The surface we are looking at belongs to an archaeal thioredoxin-dependent peroxiredoxin. It is made of strands and their neighboring loops, with a little helix at one side, and it mixes hydrophobic side chains with polar and charged ones. Our binder is a nanobody.

Here is the target: MGELVDGSVFKNGWTIIFFYPKASSPGCTIQACEFRDLSEDLSNVGAQIFGVSSDKKHHQLRFKEERGLDFSLLSDSKNELQKALGMKKSLGLLPGRVTFIVDSNGIIKDVFNSQLRFKQHAKRALNKLKQQ

And here is the starting design: QVQLQESGGGLVQPGGSLRLSCAASGSTSGIKETGWYRQAPGKQRELVAAIDNNDDTVYADSVKGRFTISRDNAKNTVYLQMNSLKPEDTAVYYCTALLEGDVNAYWGQGTQVTVSS

Structure prediction before any mutation:
């Protein structure tokens, strides 16, 4: 978490940060599994993946294990990462479904905000990075 | 710069119906998804329904079969038809809009819906 907030992790290439409302829910499962299914392709274009929600760490670990996710899931219960990325609190209720693509200089190159398009978060990220 | 104005809230008896409207004004051409959230006293704000530019929709499980979201592009307006209302539907209902590339949604001021005998 701290490396994402201070930006030190971005020096490693492309960084995909996807926010999801609730671990293990049907929509979040579809979203996370699409990132898993595309994770080798994303790694081949130089991207690392972080999933973020306000869930407690043990819920996220269970979600990761149950679905075989091969990337980090991070708990942002204190909204530090949301604040660093310019996401506004909405009564502390809405980690929206938003995906960021960040370059090696820490510059946001794409933002995809959609509650409906669960799989498009991963697909859009791959398509954007293949065009680089 | 998008402004959202909700209307159609009010007091209704259980089993009744209400239709909420959300009129969007300003720079509306970039809106990709519009939705409704609600917040009951002491509860977290929750998604009720959303609709995108392809008319694809999502609903919270608690409202499926009772609520319908729709839109009228000519009026830049999104509707929430609420049927078979229950006391647990009592909340402030907020309209939201998501624009391409934005991190944060735009929010209306909210409209009160009260379902009570």
């Amino acid at each position: 978490m701290g490396e994402l907030v201070d930006g030190s992790v971005f020096k490693n290439g492309w960084t995909i940060i996807f926010f999801y409302p609730k671990a293990s829910s049907p929509g979040c499962t579809i979203q996370a599994c699409e990132f898993r299914d595309l994770s080798e392709d994303l790694s081949n274009v130089g991207a690392q993946i972080f999933g973020v929600s306000s869930d407690k760490k043990h819920h996220q670990l269970r979600f990761k294990e149950e679905r075989g996710l091969d990337f980090s899931l991070l708990s942002d219960s204190k909204n530090e990462l949301q604040k660093a990325l310019g996401m506004k609190k909405s009564l502390g209720l809405l980690p929206g479904r938003v995906t960021f693509i960040v370059d090696s200089n820490g510059i946001i190159k794409d933002v995809f905000n959609s509650q409906l398009r669960f799989k498009q978060h991963a697909k859009r990220a791959l398509n954007k990075l293949k065009q680089q | 710069q998008v402004q959202l104005q909700e209307s159609g809230g009010g007091l209704v008896q259980p089993g009744g119906s209400l239709r909420l409207s959300c009129a969007a004004s300003g720079s509306t051409s970039g809106i990709k998804e519009t939705g409704w959230y609600r917040q009951a006293p002491g509860k977290q704000r929750e998604l009720v329904a959303a609709i995108d530019n392809n008319d694809d929709t999502v609903y919270a499980d608690s409202v499926k079969g009772r609520f319908t979201i729709s839109r009228d592009n000519a009026k830049n307006t999104v509707y929430l038809q609420m049927n078979s209302l229950k006391p647990e539907d009592t909340a402030v209902y907020y309209c939201t809009a998501l624009l391409e590339g934005d991190v944060n949604a735009y929010w209306g001021q909210g409209t009160q819906v009260t379902v009570s005998s």

Every structure and every effect we discuss comes from computational prediction, and none has been checked by experiment. Numbering runs sequentially along each chain, without an antibody scheme.

At the start, the binder's CDR1 and CDR2 cover the target loop around L116 and R117, while CDR3 lies by target V111 and N113 and reaches toward M87. Each round edits the incumbent, meaning the best design so far.

We begin in CDR2 with V58L, at a valine that rests against target L116. Predicted affinity increases, and V58L is carried forward. The leucine keeps L116 and also reaches target F118, so its extra length probably lets it cover more of this hydrophobic patch.

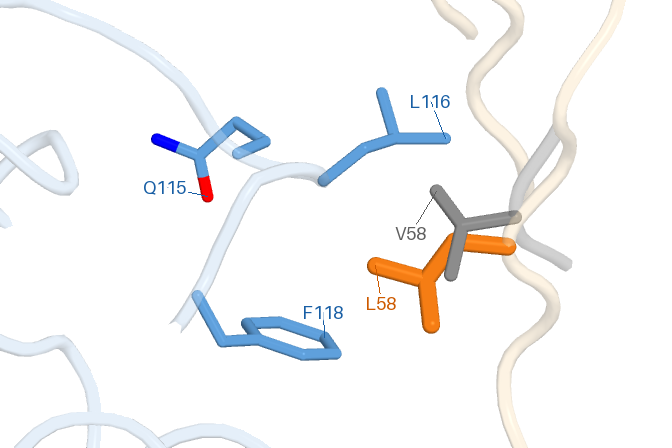
V58L is shown with the old side chain in gray, the new one in orange, and target Q115, L116 and F118 in blue. Each close-up shows one of several predicted models, with close polar atoms joined by dashes; the discussion ignores those that don't recur across predictions.

Round two is L98Y in CDR3, where the leucine lies against target N113. This variant is expected to be a weaker binder, so leucine stays. The tyrosine touches target N113 and Q115, and binder Y94 picks up target L91. The added contacts do not explain the decline.

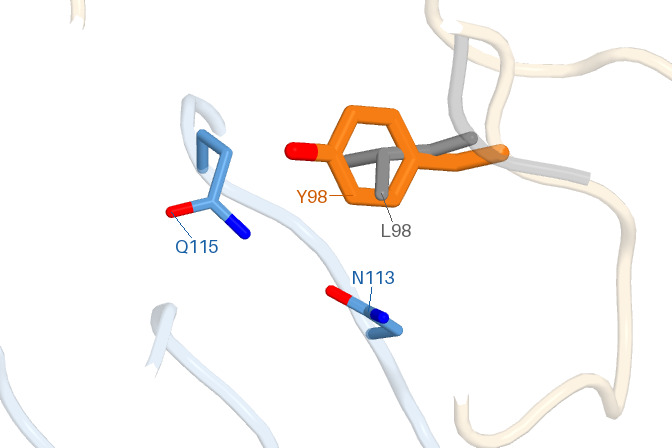
L98Y appears beside target N113 and Q115.

Next comes L98Q/N104L. Binder L98 contacts target N113, while N104, also in CDR3, hydrogen-bonds to the backbone of target G86 and K88 and leans on M87 and K88. Predicted affinity falls sharply. No reliable binding arrangement emerges. Leucine cannot make asparagine's side-chain hydrogen bonds, and glutamine makes a hydrophobic position polar, but we cannot divide the blame.

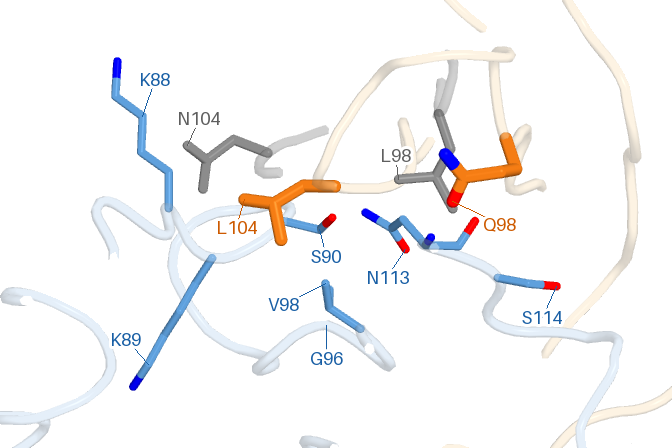
L98Q/N104L is drawn with target residues including K88, K89, N113 and S114.

In T57F/V103W, the CDR2 threonine only grazes target L116. The CDR3 valine sits against target M87, F100 and V111, and its backbone hydrogen-bonds to N113. The pair is computed to be unfavorable. The binder shifts, with W103 keeping V111 and N113 but trading M87 and F100 for target K89, K109 and D110. Binder N104 loses its hydrogen bonds, and binder E100 its salt bridge to target R124. Tryptophan is probably too bulky for the valine's niche.

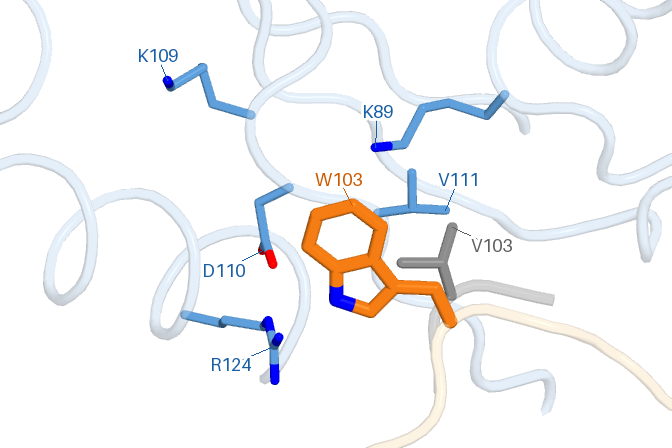
V103W is seen near target K89, K109, D110, V111 and R124, with the old binder laid onto the new pose.

Round five tries E33Y/D102N. In CDR1, E33 hydrogen-bonds to target S114 and the backbone of Q115, and lies against S114 and L116. In CDR3, D102 makes a backbone hydrogen bond to target N113. Predicted affinity decreases greatly, and the binder cannot be placed with confidence. A large ring may fit poorly where glutamate accepted hydrogen bonds, although D102N could contribute.

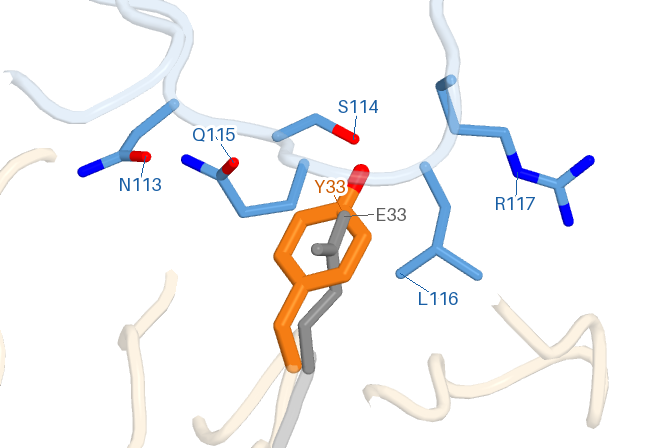
E33Y is overlaid on the earlier design's pose, next to target N113 through R117.

With D52V/E100L we edit two acidic residues: D52 in CDR2 forms a salt bridge with target R117, and E100 in CDR3 does so with target R124. The result is expected to be a much weaker binder, and it has no dependable pose. Removing both charge pairs at once may be costly, but that does not tell us whether each is needed.

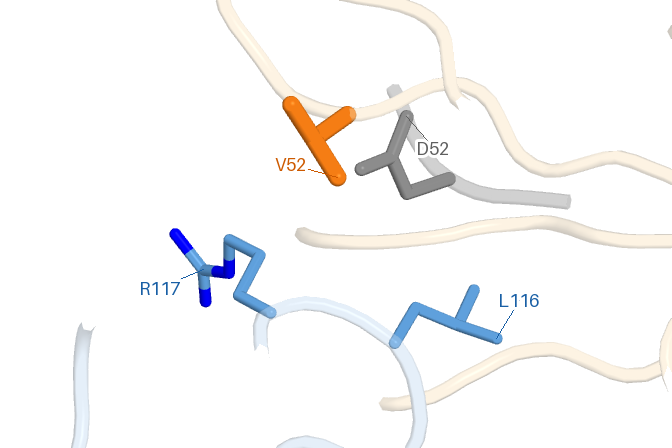
D52V is shown with target L116 and R117.

Now take K32Y/E33Q, both in CDR1. K32 hydrogen-bonds to the backbone of target N113, and E33 engages target S114, Q115 and L116. Predicted affinity falls steeply, leaving no trustworthy complex to inspect. Glutamine keeps roughly the shape of glutamate, so the charge may matter, though losing the lysine's hydrogen bond is also a plausible cause.

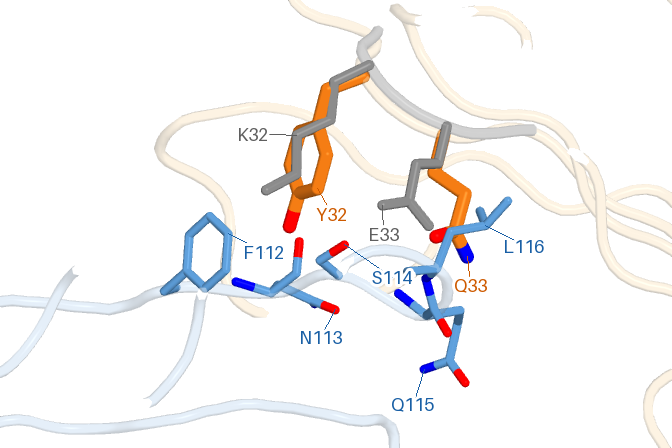
K32Y/E33Q is placed on the earlier design's pose, alongside target F112 through L116.

Round eight, E33N/E100Y, replaces the glutamate that bonds to target S114 and Q115 and the one that pairs with target R124. It is computed to be strongly unfavorable, and the binder's position is uncertain. Asparagine may be too short to reach E33's partners. These losses all involving E33 suggest that it matters, but each came with a second edit.

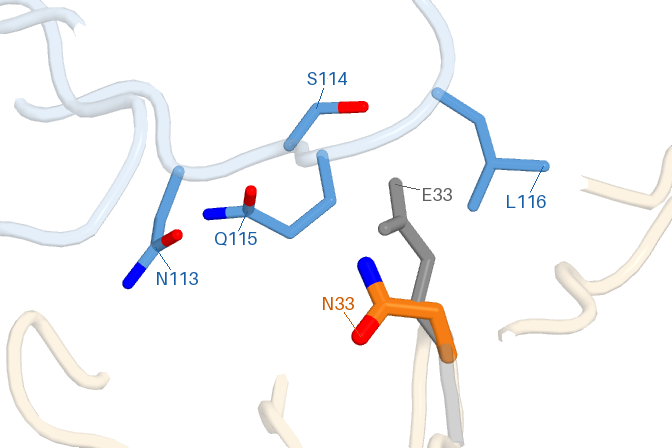
E33N is superimposed on the earlier design's pose, with target N113, S114, Q115 and L116.

In T57F/N104Q, we start from a threonine that brushes target L116 and an asparagine bonded to the backbone of target G86 and K88. Predicted affinity decreases. F57 still hardly meets L116, and Q104 only skims target K89 and S90. The pose moves, separating binder V103 from target M87 and F100, and binder E100 from target R124. The longer amide may not match the loop's backbone, although both shifted designs also share T57F.

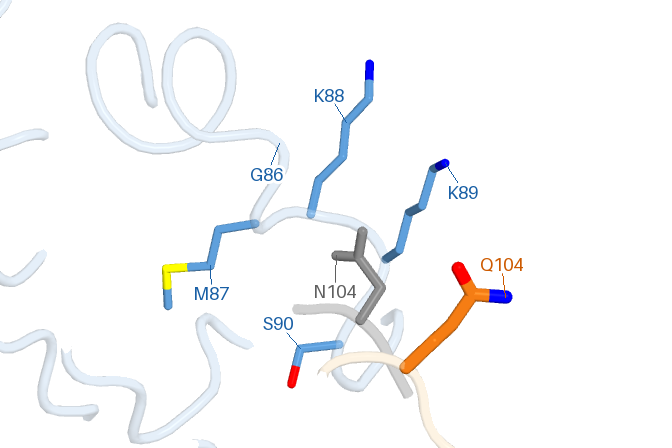
N104Q is pictured with the target loop from G86 to S90.

Round ten is L58R/L98K. The first leucine covers target L116 and F118, and the second touches target N113. We get a large fall in predicted affinity, with no convincing docked structure. Positive charges are probably poor substitutes for hydrophobic packing here, particularly with target R117 nearby. The incumbent still carries V58L alone.

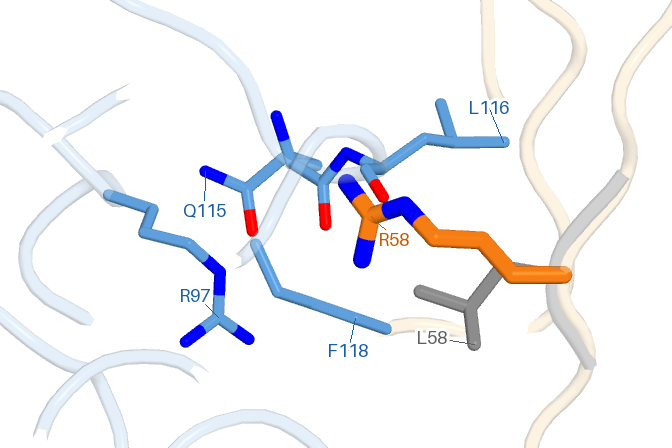
L58R is laid onto the earlier design's pose, among target R97, Q115, L116 and F118.

We turn to D102E/V103P. Both old residues make backbone hydrogen bonds to target N113, and the valine contacts target M87, F100 and V111. Predicted affinity rises, and both edits join the incumbent. The bonds to N113 persist, P103 keeps F100 and V111 while releasing M87, and binder framework residue R45 meets target G92. Proline may steady CDR3 in a suitable shape, but its effect is not separated from that of E102.

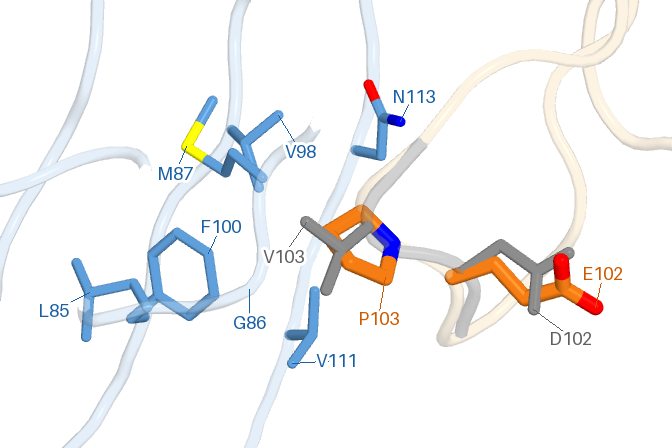
D102E/V103P is displayed with target residues including M87, F100, V111 and N113.

Round twelve makes a single edit, L58Y, at the leucine spanning target L116 and F118. Predicted affinity falls. Tyrosine retains only L116, binder D56 loses its packing and salt bridge with target R117, and binder R45 leaves target G92. The ring probably fits this patch less well and disturbs its CDR2 neighbor.

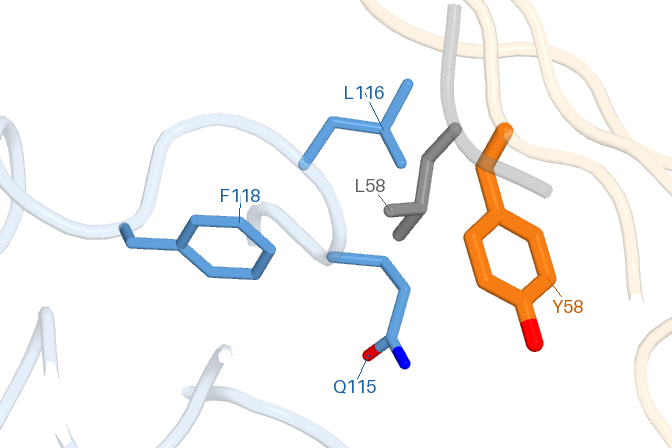
L58Y is viewed against target Q115, L116 and F118.

Then comes G101Y/N104A in CDR3. The glycine scarcely reaches target V111, while the asparagine bonds to the backbone of target G86 and K88. Predicted affinity is essentially unchanged, and the incumbent stays. Y101 lies against target R124 and hydrogen-bonds to it, and A104 touches target M87 and K89. Binder Y37 bonds to target Q115 and binder P103 gains target G86 and M87, while the R45 contact goes. These gains may offset the asparagine's lost bonds, or those bonds may be worth little.

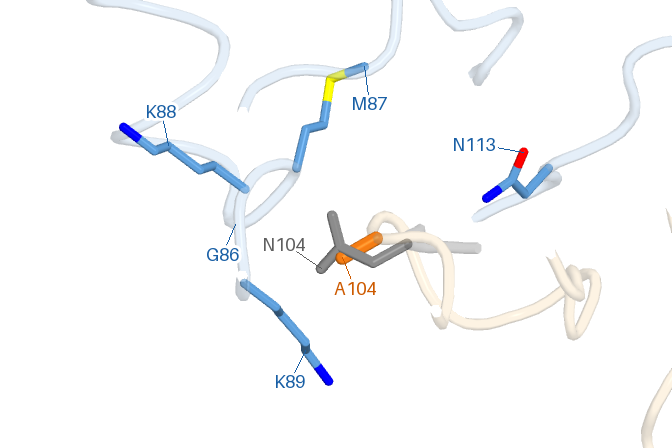
N104A is shown near target G86, M87, K88, K89 and N113.

For D56G/L58V we return to CDR2, where D56 lies against target R117 in a salt bridge and L58 touches target L116 and F118. The variant is expected to be a weaker binder. G56 merely brushes L116, V58 keeps L116 without F118, and binder R45 loses target G92. The shorter reach of valine agrees with round one, and the missing charge pair probably adds to the cost.

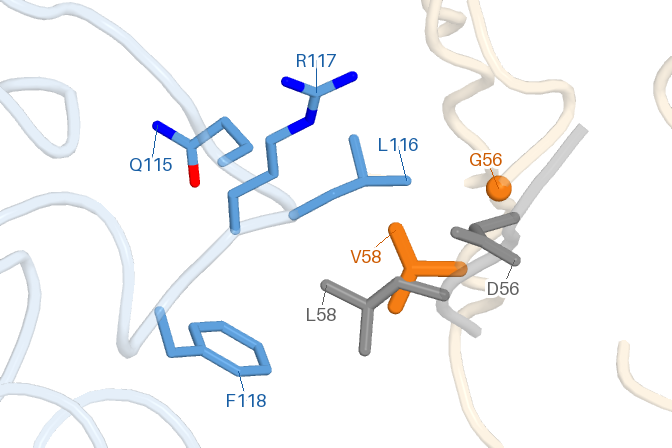
D56G/L58V appears with target Q115, L116, R117 and F118.

Round fifteen is D52E/D56N. Both aspartates form salt bridges with target R117, and D52 also rests on target L116. The combination is computed to be unfavorable. E52 preserves its salt bridge but leaves L116, N56 gives up R117 and only grazes L116, and the R45 contact again disappears. Even conservative edits seem to upset the fit around this arginine.

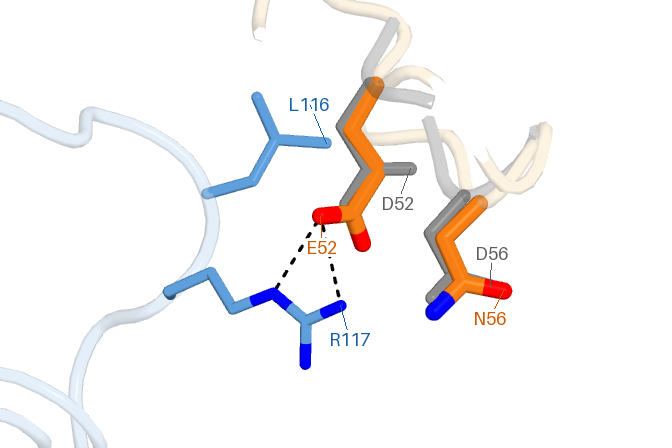
D52E/D56N is drawn beside target L116 and R117.

Next is L99V/E100P in CDR3. The leucine has no consistent target contact, and the glutamate pairs with target R124. Predicted affinity increases, so we keep both edits. P100 gives up the salt bridge, settles against target F112 and makes a backbone-to-backbone hydrogen bond with target N113, which V99 lightly touches. Binder L98 gains target Q115, while binder R45 and D56 lose their packing on G92 and R117. A closer fit along the target strand seems to outweigh those losses, though neither edit is tested alone.

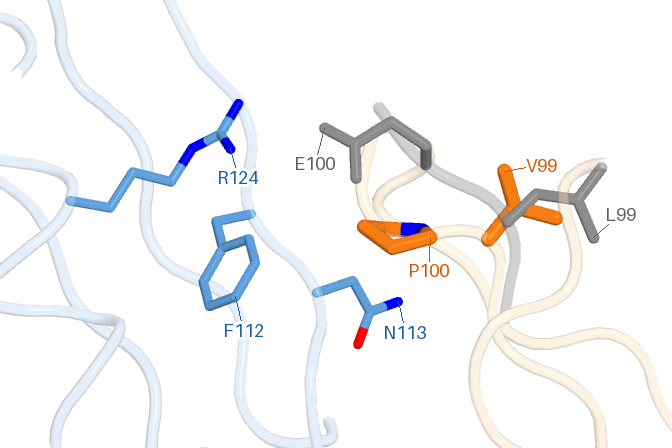
L99V/E100P is seen with target F112, N113 and R124.

In L58I/V99G, the leucine sits on target L116 and F118, and the valine makes only glancing contact with target N113. Predicted affinity decreases sharply, and no reliable pose is found. Isoleucine branches closer to the backbone and may miss F118, as valine did at that position, while glycine may loosen CDR3. Either could be responsible.

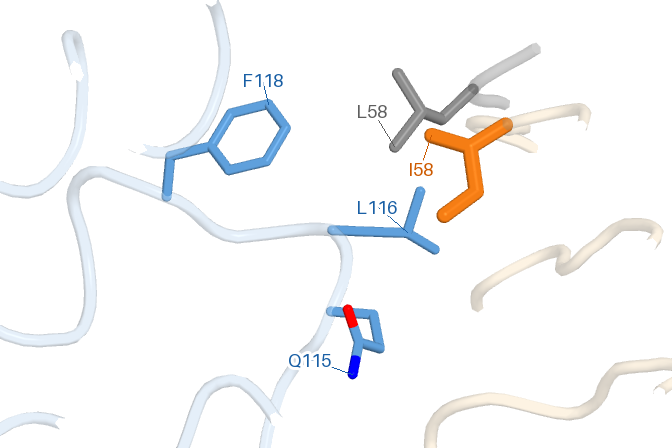
L58I is pictured next to target Q115, L116 and F118.

Round eighteen tries G101A/A105P, at CDR3 residues that just skim target V111 and N113, respectively. This design is expected to be a stronger binder and becomes the incumbent. The new residues touch the same partners just as lightly, so contacts do not explain the gain. Both edits restrict the backbone, which may help hold the loop in its bound shape.

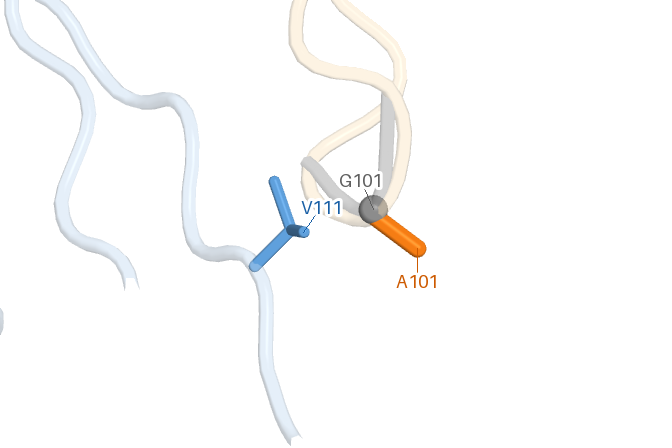
G101A is shown beside target V111.

That makes V58L/L99V/E100P/G101A/D102E/V103P/A105P the best design overall, with a confidently modelled interface and predicted affinity far above that of the start.

Here is its sequence: QVQLQESGGGLVQPGGSLRLSCAASGSTSGIKETGWYRQAPGKQRELVAAIDNNDDTLYADSVKGRFTISRDNAKNTVYLQMNSLKPEDTAVYYCTALVPAEPNPYWGQGTQVTVSS

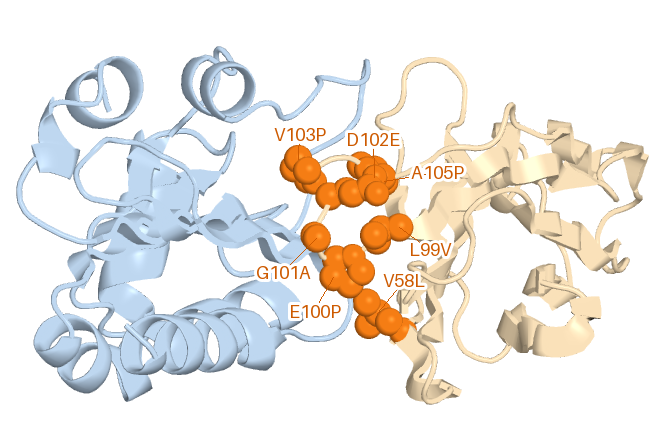
The whole final complex has the target in pale blue and the binder in pale orange, with side chains that differ from the start as orange spheres.

So what does this target want? In CDR2, the predictions favor leucine at binder position 58, spanning target L116 and F118, which is the only gain traced to a single edit. They also favor aspartates at 52 and 56 facing target R117 and, on the evidence of paired edits, glutamate at 33 bonding to target S114 and the adjacent backbone.

In CDR3, they favor a compact, proline-rich loop whose backbone hydrogen-bonds to target N113. Binder L98 lies by N113, P100 on target F112, and P103 on target F100 and V111. Binder N104 bonds to the backbone of target G86 and K88, although alanine is tolerated there alongside G101Y. The unedited framework residues Y37, Q44, R45 and W107 cover the target loop from G92 to L94.

The predictions argue against large aromatics at binder positions 58, 98 and 103, against positive charges in place of the interface leucines, and against giving up the acids at 33, 52 and 56. Most of those warnings rest on paired edits, so they are firmest for tyrosine at 58 and 98, each of which is computed to be unfavorable on its own.